Side-chain swaps in an antibody Fv directed at a DUF427 domain-containing protein

A tryptophan, next to a proline in a loop, marks this site on a DUF427 domain-containing protein. Around it lie other aromatic residues, a helical arginine and an acidic loop. All structures and binding effects described here are predicted by computation, and none is an experimental measurement.

Target sequence: MRATVDGTVIAEAPESELVRIEGNWYFPPSAVAPGALSESPTPYTCPWKGPAQYWDVVTPKGTTKDGAWSYPDLMPSAVDRVGTDFAGYVAFSPGVTVSEG

Starting Fv: VH: EVQLQESGPSLVKPSQTLSLTCSVTGDSITNDIWSWIRKFPGNKLEYMGYISLDGSTYYHPSLKSRISITRDTSKNQHYLQLSSVTTEDTATYYCANYEPSYWGEGTLVTVSA VL: DIVLTQSPATLSVTPGDSVSLSCRASQSVQYTLHWYQQKSHESPRLLIKYADELDSGIPSRFSGSGSGTDFTLSINSVETEDFGMYFCQQLLHPPSTFGGGTKLEIK

In silico complex, binder last:
């Protein structure tokens, strides 16, 4: 599985290392290319996952505002509901292409 | 199989409080997020709010001064209270889970003098 | 609030026709768009969750596509039990909102 923006691979991992939640693939933080994410102040709180951290996706060709998000501080019930701890895993907005690779 | 059933009055007078009960069978209400949704005449649907897994609530901003969603885990029920109703609150009221993927049968509530 | 605009308002078809229903969001809802069917005298039924995931027990003639602001529900070869109302819903940006619906009716 790969996440790409304008031909640049910004995350890659085997599907077995990803978590599928609410239609989104969540990549382990170790799978994300160094320097590809810059903190965004965009606020969002999921009712069952907790506060989200949005990220701008940065490549040599440009920046995709709020192109990714993660949940660094998961609610304990969120781990129980999903069946695995995905704190800090990174999901991508539609401006980033996620595909089998 | 999870099933949801609304109960409560079908007629409420203006300025009164509308109170509805959702009875859940087939699963514990502690395992999901539970919501109320209403459908007005003319097919307009409104997501009124929910009670989350930890008991915290979210309410539609237009309703936040009048709405209360609570639950009783020992009875496996959750509740809607809507105060100070007007004829504009006439609708079919559904209890549901979060998405929702489960819907109750719905109950028509008419607000009339 | 996010406004969801469904088109057409009414779609008159003969069983066996294939159709597409549109839902357009006033701002991006990413993939968090669901489709519901409501037949006369019944409660809404979830068909498609998260833009393109078929809910359990829904016939494969239903499919969903789209992301961001533009979404489509497709019905391949409409059957007589498919007539009724279809609603889209976004569940990303509180408050969650529904479209005004598309009525699928027999020609």

Binder residues are prefixed HC (heavy chain) or LC (light chain), and all others belong to the target. Numbering is sequential along each chain. Initially, the HC faces P47, W48, S77 and R81, while the LC spans R20, E22, G23, Y44, W69, S93 and P94. Each variant is compared with the parent sequence, meaning the best design so far.

Variant 1. The swaps are LC Y50K and LC L92Q. The CDR-L2 tyrosine hydrogen-bonds to E22 and lies against E22 and G23, while the CDR-L3 leucine rests on Y44 and hydrogen-bonds to it through its backbone. With both swaps in place, predicted affinity falls sharply. No reliable binding mode emerges. Lysine could in principle pair with E22, but may be a poor substitute for a flat ring; either swap could be responsible.

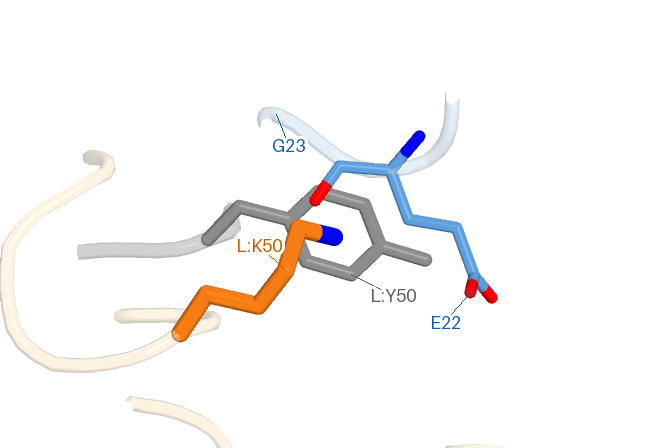
LC Y50K beside target E22 and G23, with the old side chain gray, the new one orange and target residues blue. Dashes in these pictures mark polar contacts in a single prediction; the text counts only contacts that most of the models share.

Variant 2. HC S52L replaces a CDR-H2 serine that hydrogen-bonds to the P47 backbone. The variant behaves in the model as a greatly improved binder and becomes the parent sequence. Leucine gives up the hydrogen bond and lies against P47, suggesting that nonpolar contact with the proline is worth more in this setting.

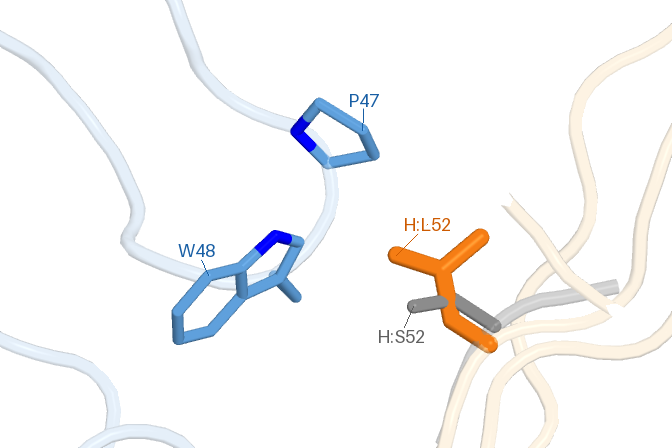
HC S52L with target P47 and W48.

Variant 3. The binder is changed by HC E99G and LC T32N. The CDR-H3 glutamate forms a salt bridge with R81; the CDR-L1 threonine has no lasting target contact. What follows for predicted binding is severe impairment, and the Fv cannot be placed with confidence. Loss of the charge pair is a plausible cause, although glycine's flexibility or the LC swap may contribute.

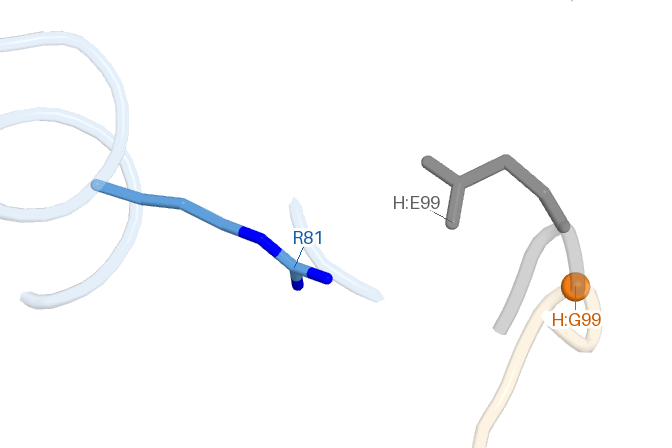
HC E99G with target R81.

Variant 4. HC L52T and LC Y31P replace the leucine on P47 and a CDR-L1 tyrosine that rests on P94. When the pair is modeled, the complex is strongly destabilized and has no well-defined arrangement. Threonine offers less nonpolar surface and proline may distort CDR-L1, but their effects cannot be separated.

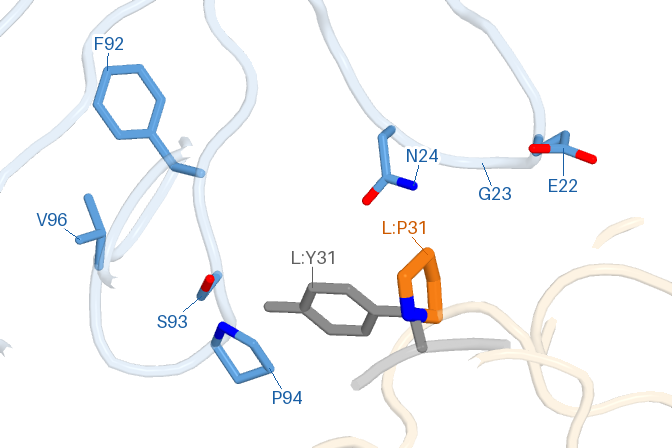
LC Y31P with target E22, G23, N24, F92, S93, P94 and V96.

Variant 5. HC L52D is combined with LC Q30L. The leucine contacts P47, and the CDR-L1 glutamine, in the current parent sequence, hydrogen-bonds to Y54 and lies against W69 and P94. Should the binder carry both, its affinity is expected to fall steeply. The docking becomes uncertain. A charge beside P47 may be costly, as may a leucine unable to hydrogen-bond to Y54.

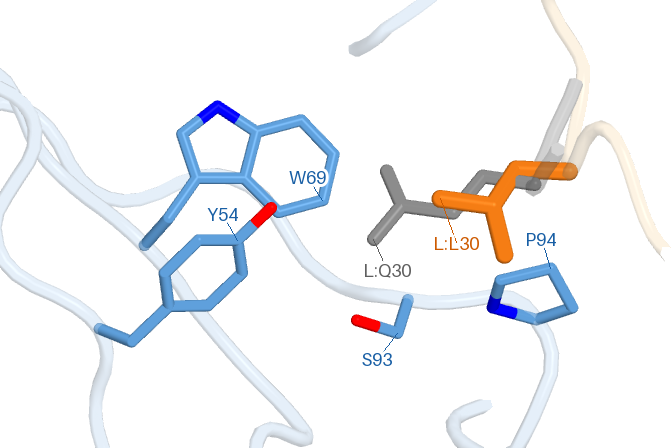
LC Q30L with target Y54, W69, S93 and P94.

Variant 6. HC L52N alone replaces the leucine lying on P47. Assessed against the target, the variant shows a loss in predicted affinity. Asparagine hydrogen-bonds to the P47 backbone, as the original serine does. In this background, that bond apparently does not repay the lost nonpolar contact.

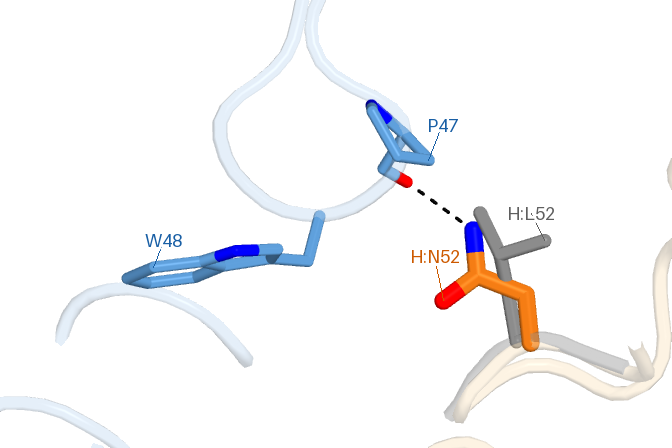
HC L52N with target P47 and W48.

Variant 7. LC Y31I and LC Y50R remove two tyrosines, the first resting on P94 and the second on E22 and G23. When both are put into the binder, predicted affinity drops markedly, and no dependable complex is obtained. As in variant 1, a basic residue at LC 50 accompanies the loss. This hints that the ring matters more than a charge opposite E22, although neither variant isolates that position.

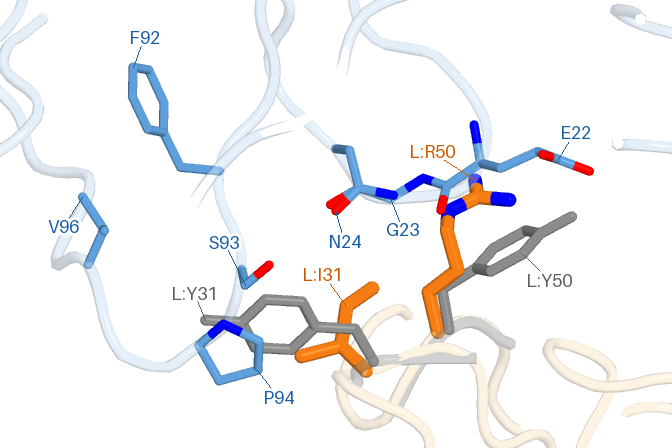
LC Y50R and LC Y31I, laid onto the parent's pose, with target E22, G23, N24, F92, S93, P94 and V96.

Variant 8. The swaps are HC N31S and HC Y50A. The CDR-H1 asparagine only grazes R81, while the CDR-H2 tyrosine sits against P47. The variant behaves as an improved binder in the prediction, and both swaps are carried forward. Neither new residue keeps a steady target contact, so the contacts do not explain the gain. Removing the ring might relieve crowding near P47.

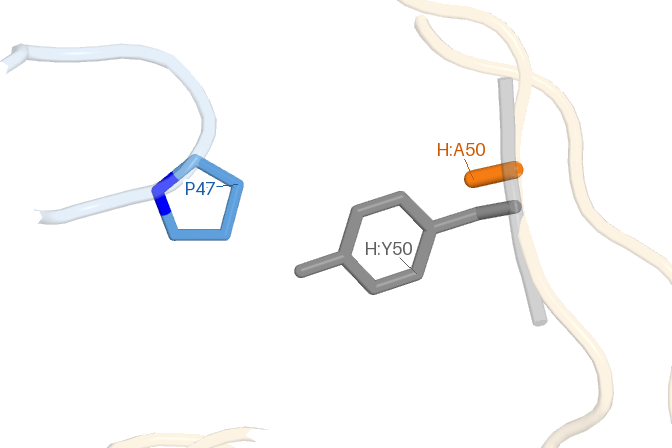
HC Y50A with target P47.

Variant 9. The binder is changed by HC D54A and LC Y31L. The CDR-H2 aspartate brushes M75 and S77, and the tyrosine rests on P94. The computed result is a large impairment of binding. The Fv shifts on the target, and neither replacement finds a lasting contact. One or both of the old residues may help to set its orientation.

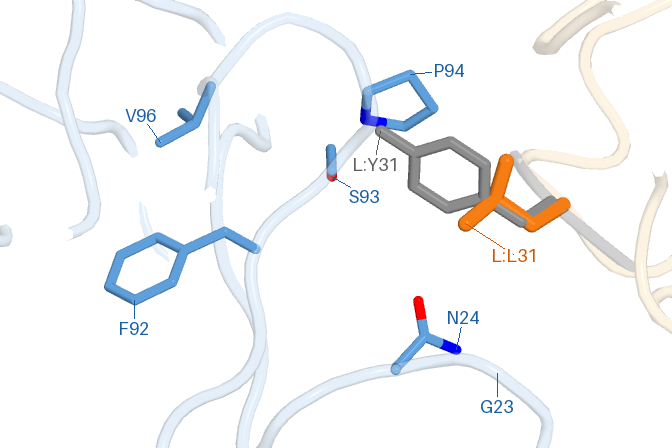
LC Y31L with target G23, N24, F92, S93, P94 and V96.

Variant 10. LC Y31W enlarges the aromatic side chain on P94. When it is modeled, the complex is destabilized. Tryptophan reaches S93 as well as P94, and HC L52 regains packing against P47 that had loosened in the parent sequence. These added contacts do not account for the loss, though the larger ring may fit awkwardly.

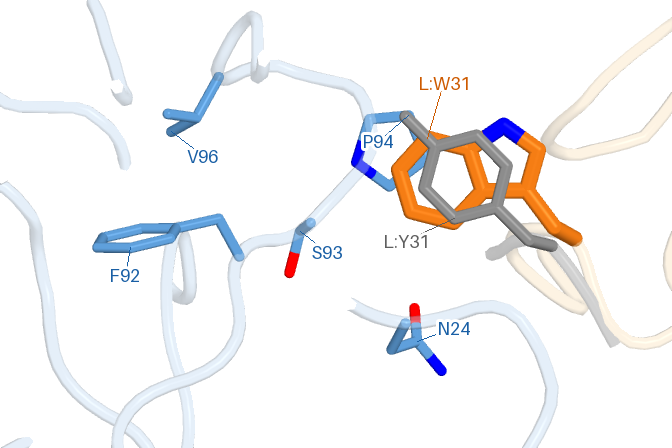
LC Y31W with target N24, F92, S93, P94 and V96.

Variant 11. HC L53I alters a CDR-H2 leucine lying against S77 and R81, and LC Y31F removes the hydroxyl from the ring on P94. With these swaps, affinity is expected to fall. Both new residues keep the same partners, leaving the cause unclear. Altered branching or the missing hydroxyl could matter.

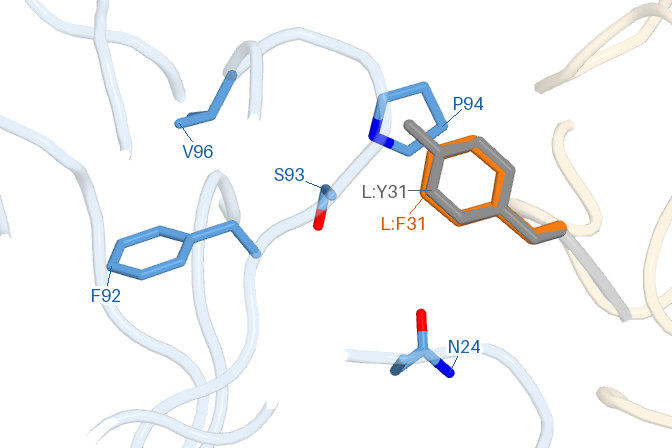
LC Y31F with target N24, F92, S93, P94 and V96.

Variant 12. HC E99F replaces only the glutamate that pairs with R81. The prediction against the target is a large loss in affinity, with no trustworthy placement of the Fv. An aromatic ring can stack on arginine, but it does not seem to replace the carboxylate here. Together with variant 3, this suggests that the salt bridge anchors the complex.

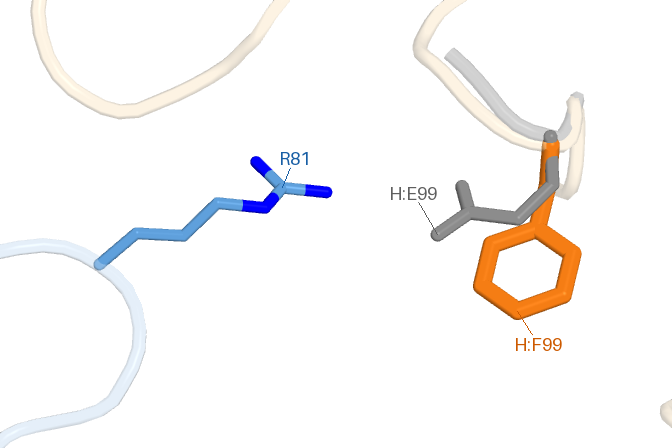
HC E99F, laid onto the parent's pose, with target R81.

Variant 13. LC Q30Y replaces the glutamine that hydrogen-bonds to Y54 and touches W69 and P94. LC P94Q replaces a CDR-L3 proline that meets target P47. When both enter the binder, predicted affinity falls. Tyrosine spreads over target Y54, W69, S93 and P94 without the hydrogen bond, and the new glutamine still meets P47. The missing bond or a more flexible CDR-L3 may outweigh the broader packing.

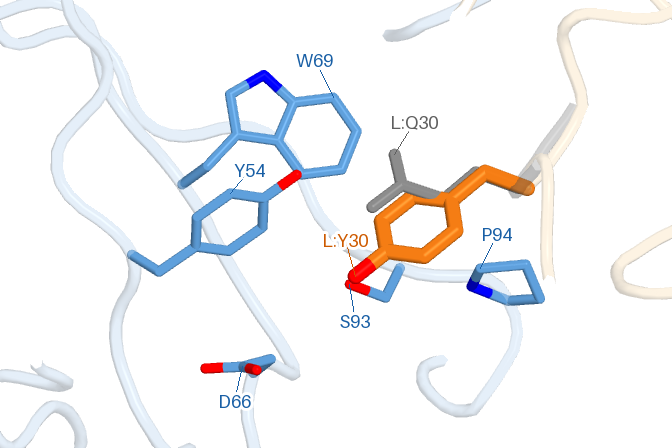
LC Q30Y with target Y54, D66, W69, S93 and P94.

Variant 14. HC I33Q replaces a CDR-H1 isoleucine set against W48 and R81, and LC L92M replaces the leucine on Y44. The variant is modeled as a badly compromised binder. Glutamine only skims its partners, while methionine keeps the backbone hydrogen bond to Y44 but loses the packing. HC L52 closes on P47 again, which seemingly cannot offset the weaker contact with the two aromatic residues.

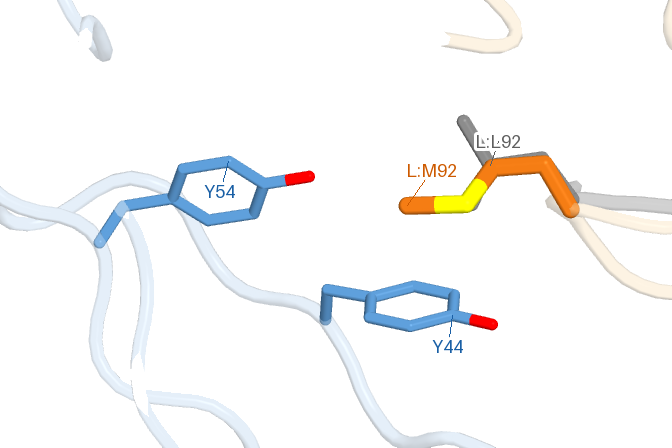
LC L92M with target Y44 and Y54.

Variant 15. The binder is changed by HC L52N and LC Y31I. The leucine now makes only glancing contact with P47, and the tyrosine rests on P94. What follows for predicted binding is enhancement, and this becomes the parent sequence. Asparagine hydrogen-bonds to the P47 backbone and also lies against W48, while isoleucine contacts G23 and N24 instead of P94. Both swaps appear in earlier losses (variants 6 and 7), so context seems to matter. With HC A50 nearby, leucine may have less to offer, and isoleucine is now accompanied by an intact LC Y50. Neither swap can be credited alone.

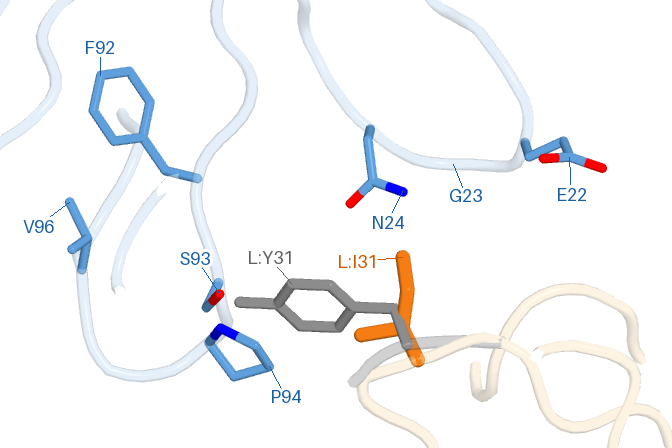
LC Y31I with target E22, G23, N24, F92, S93, P94 and V96.

Variant 16. LC E53W replaces a CDR-L2 glutamate that forms a salt bridge with R20. Should the binder carry it, predicted affinity will fall. Tryptophan settles against G23, and this contact probably does not compensate for the lost charge pair.

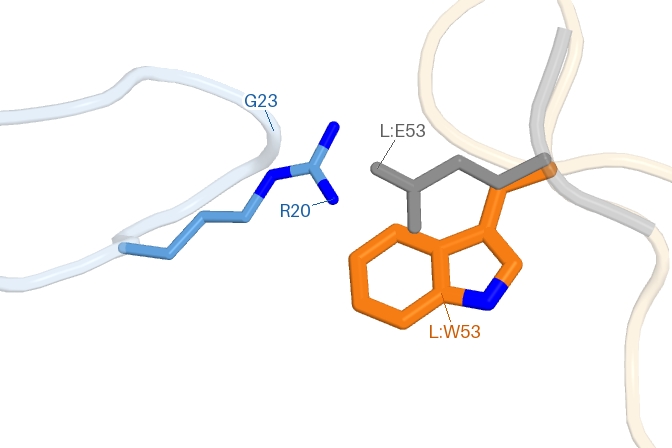
LC E53W with target R20 and G23.

The best design overall is variant 15, which differs from the start by HC N31S, HC Y50A, HC S52N and LC Y31I. Its interface is modeled with confidence, and it is predicted to bind far better than the starting Fv.

Final Fv: VH: EVQLQESGPSLVKPSQTLSLTCSVTGDSITSDIWSWIRKFPGNKLEYMGAINLDGSTYYHPSLKSRISITRDTSKNQHYLQLSSVTTEDTATYYCANYEPSYWGEGTLVTVSA VL: DIVLTQSPATLSVTPGDSVSLSCRASQSVQITLHWYQQKSHESPRLLIKYADELDSGIPSRFSGSGSGTDFTLSINSVETEDFGMYFCQQLLHPPSTFGGGTKLEIK

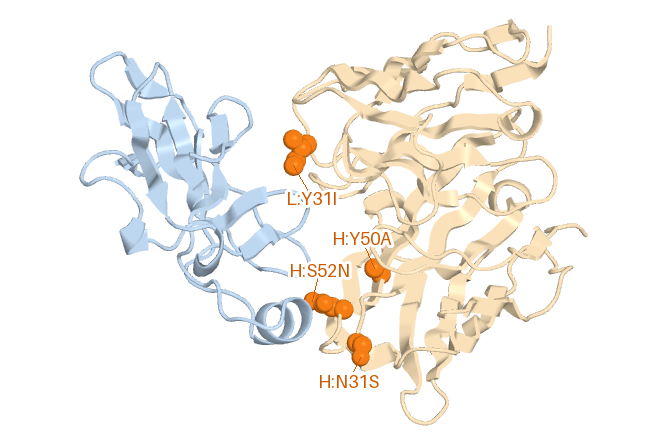
The final complex, with the target pale blue, the binder pale orange and side chains that differ from the start as orange spheres.

The predictions favor acidic partners for the target's arginines: HC E99, joined by HC D32, at R81, and LC E53 at R20. They also favor nonpolar packing on W48 and Y44, supplied by HC I33, HC Y98 and LC L92. On the evidence of paired swaps, LC Y50 is best kept as a ring over E22 and G23, and LC Q30 as a hydrogen-bonding partner for Y54.

Near P47, the preferred side chain depends on its surroundings. HC 52 favors leucine while HC Y50 is present, whereas the best design combines asparagine there with HC A50 and LC I31. The predictions argue against trading either tested salt bridge for an aromatic ring, against tryptophan at LC 31 and, less certainly, against basic residues at LC 50.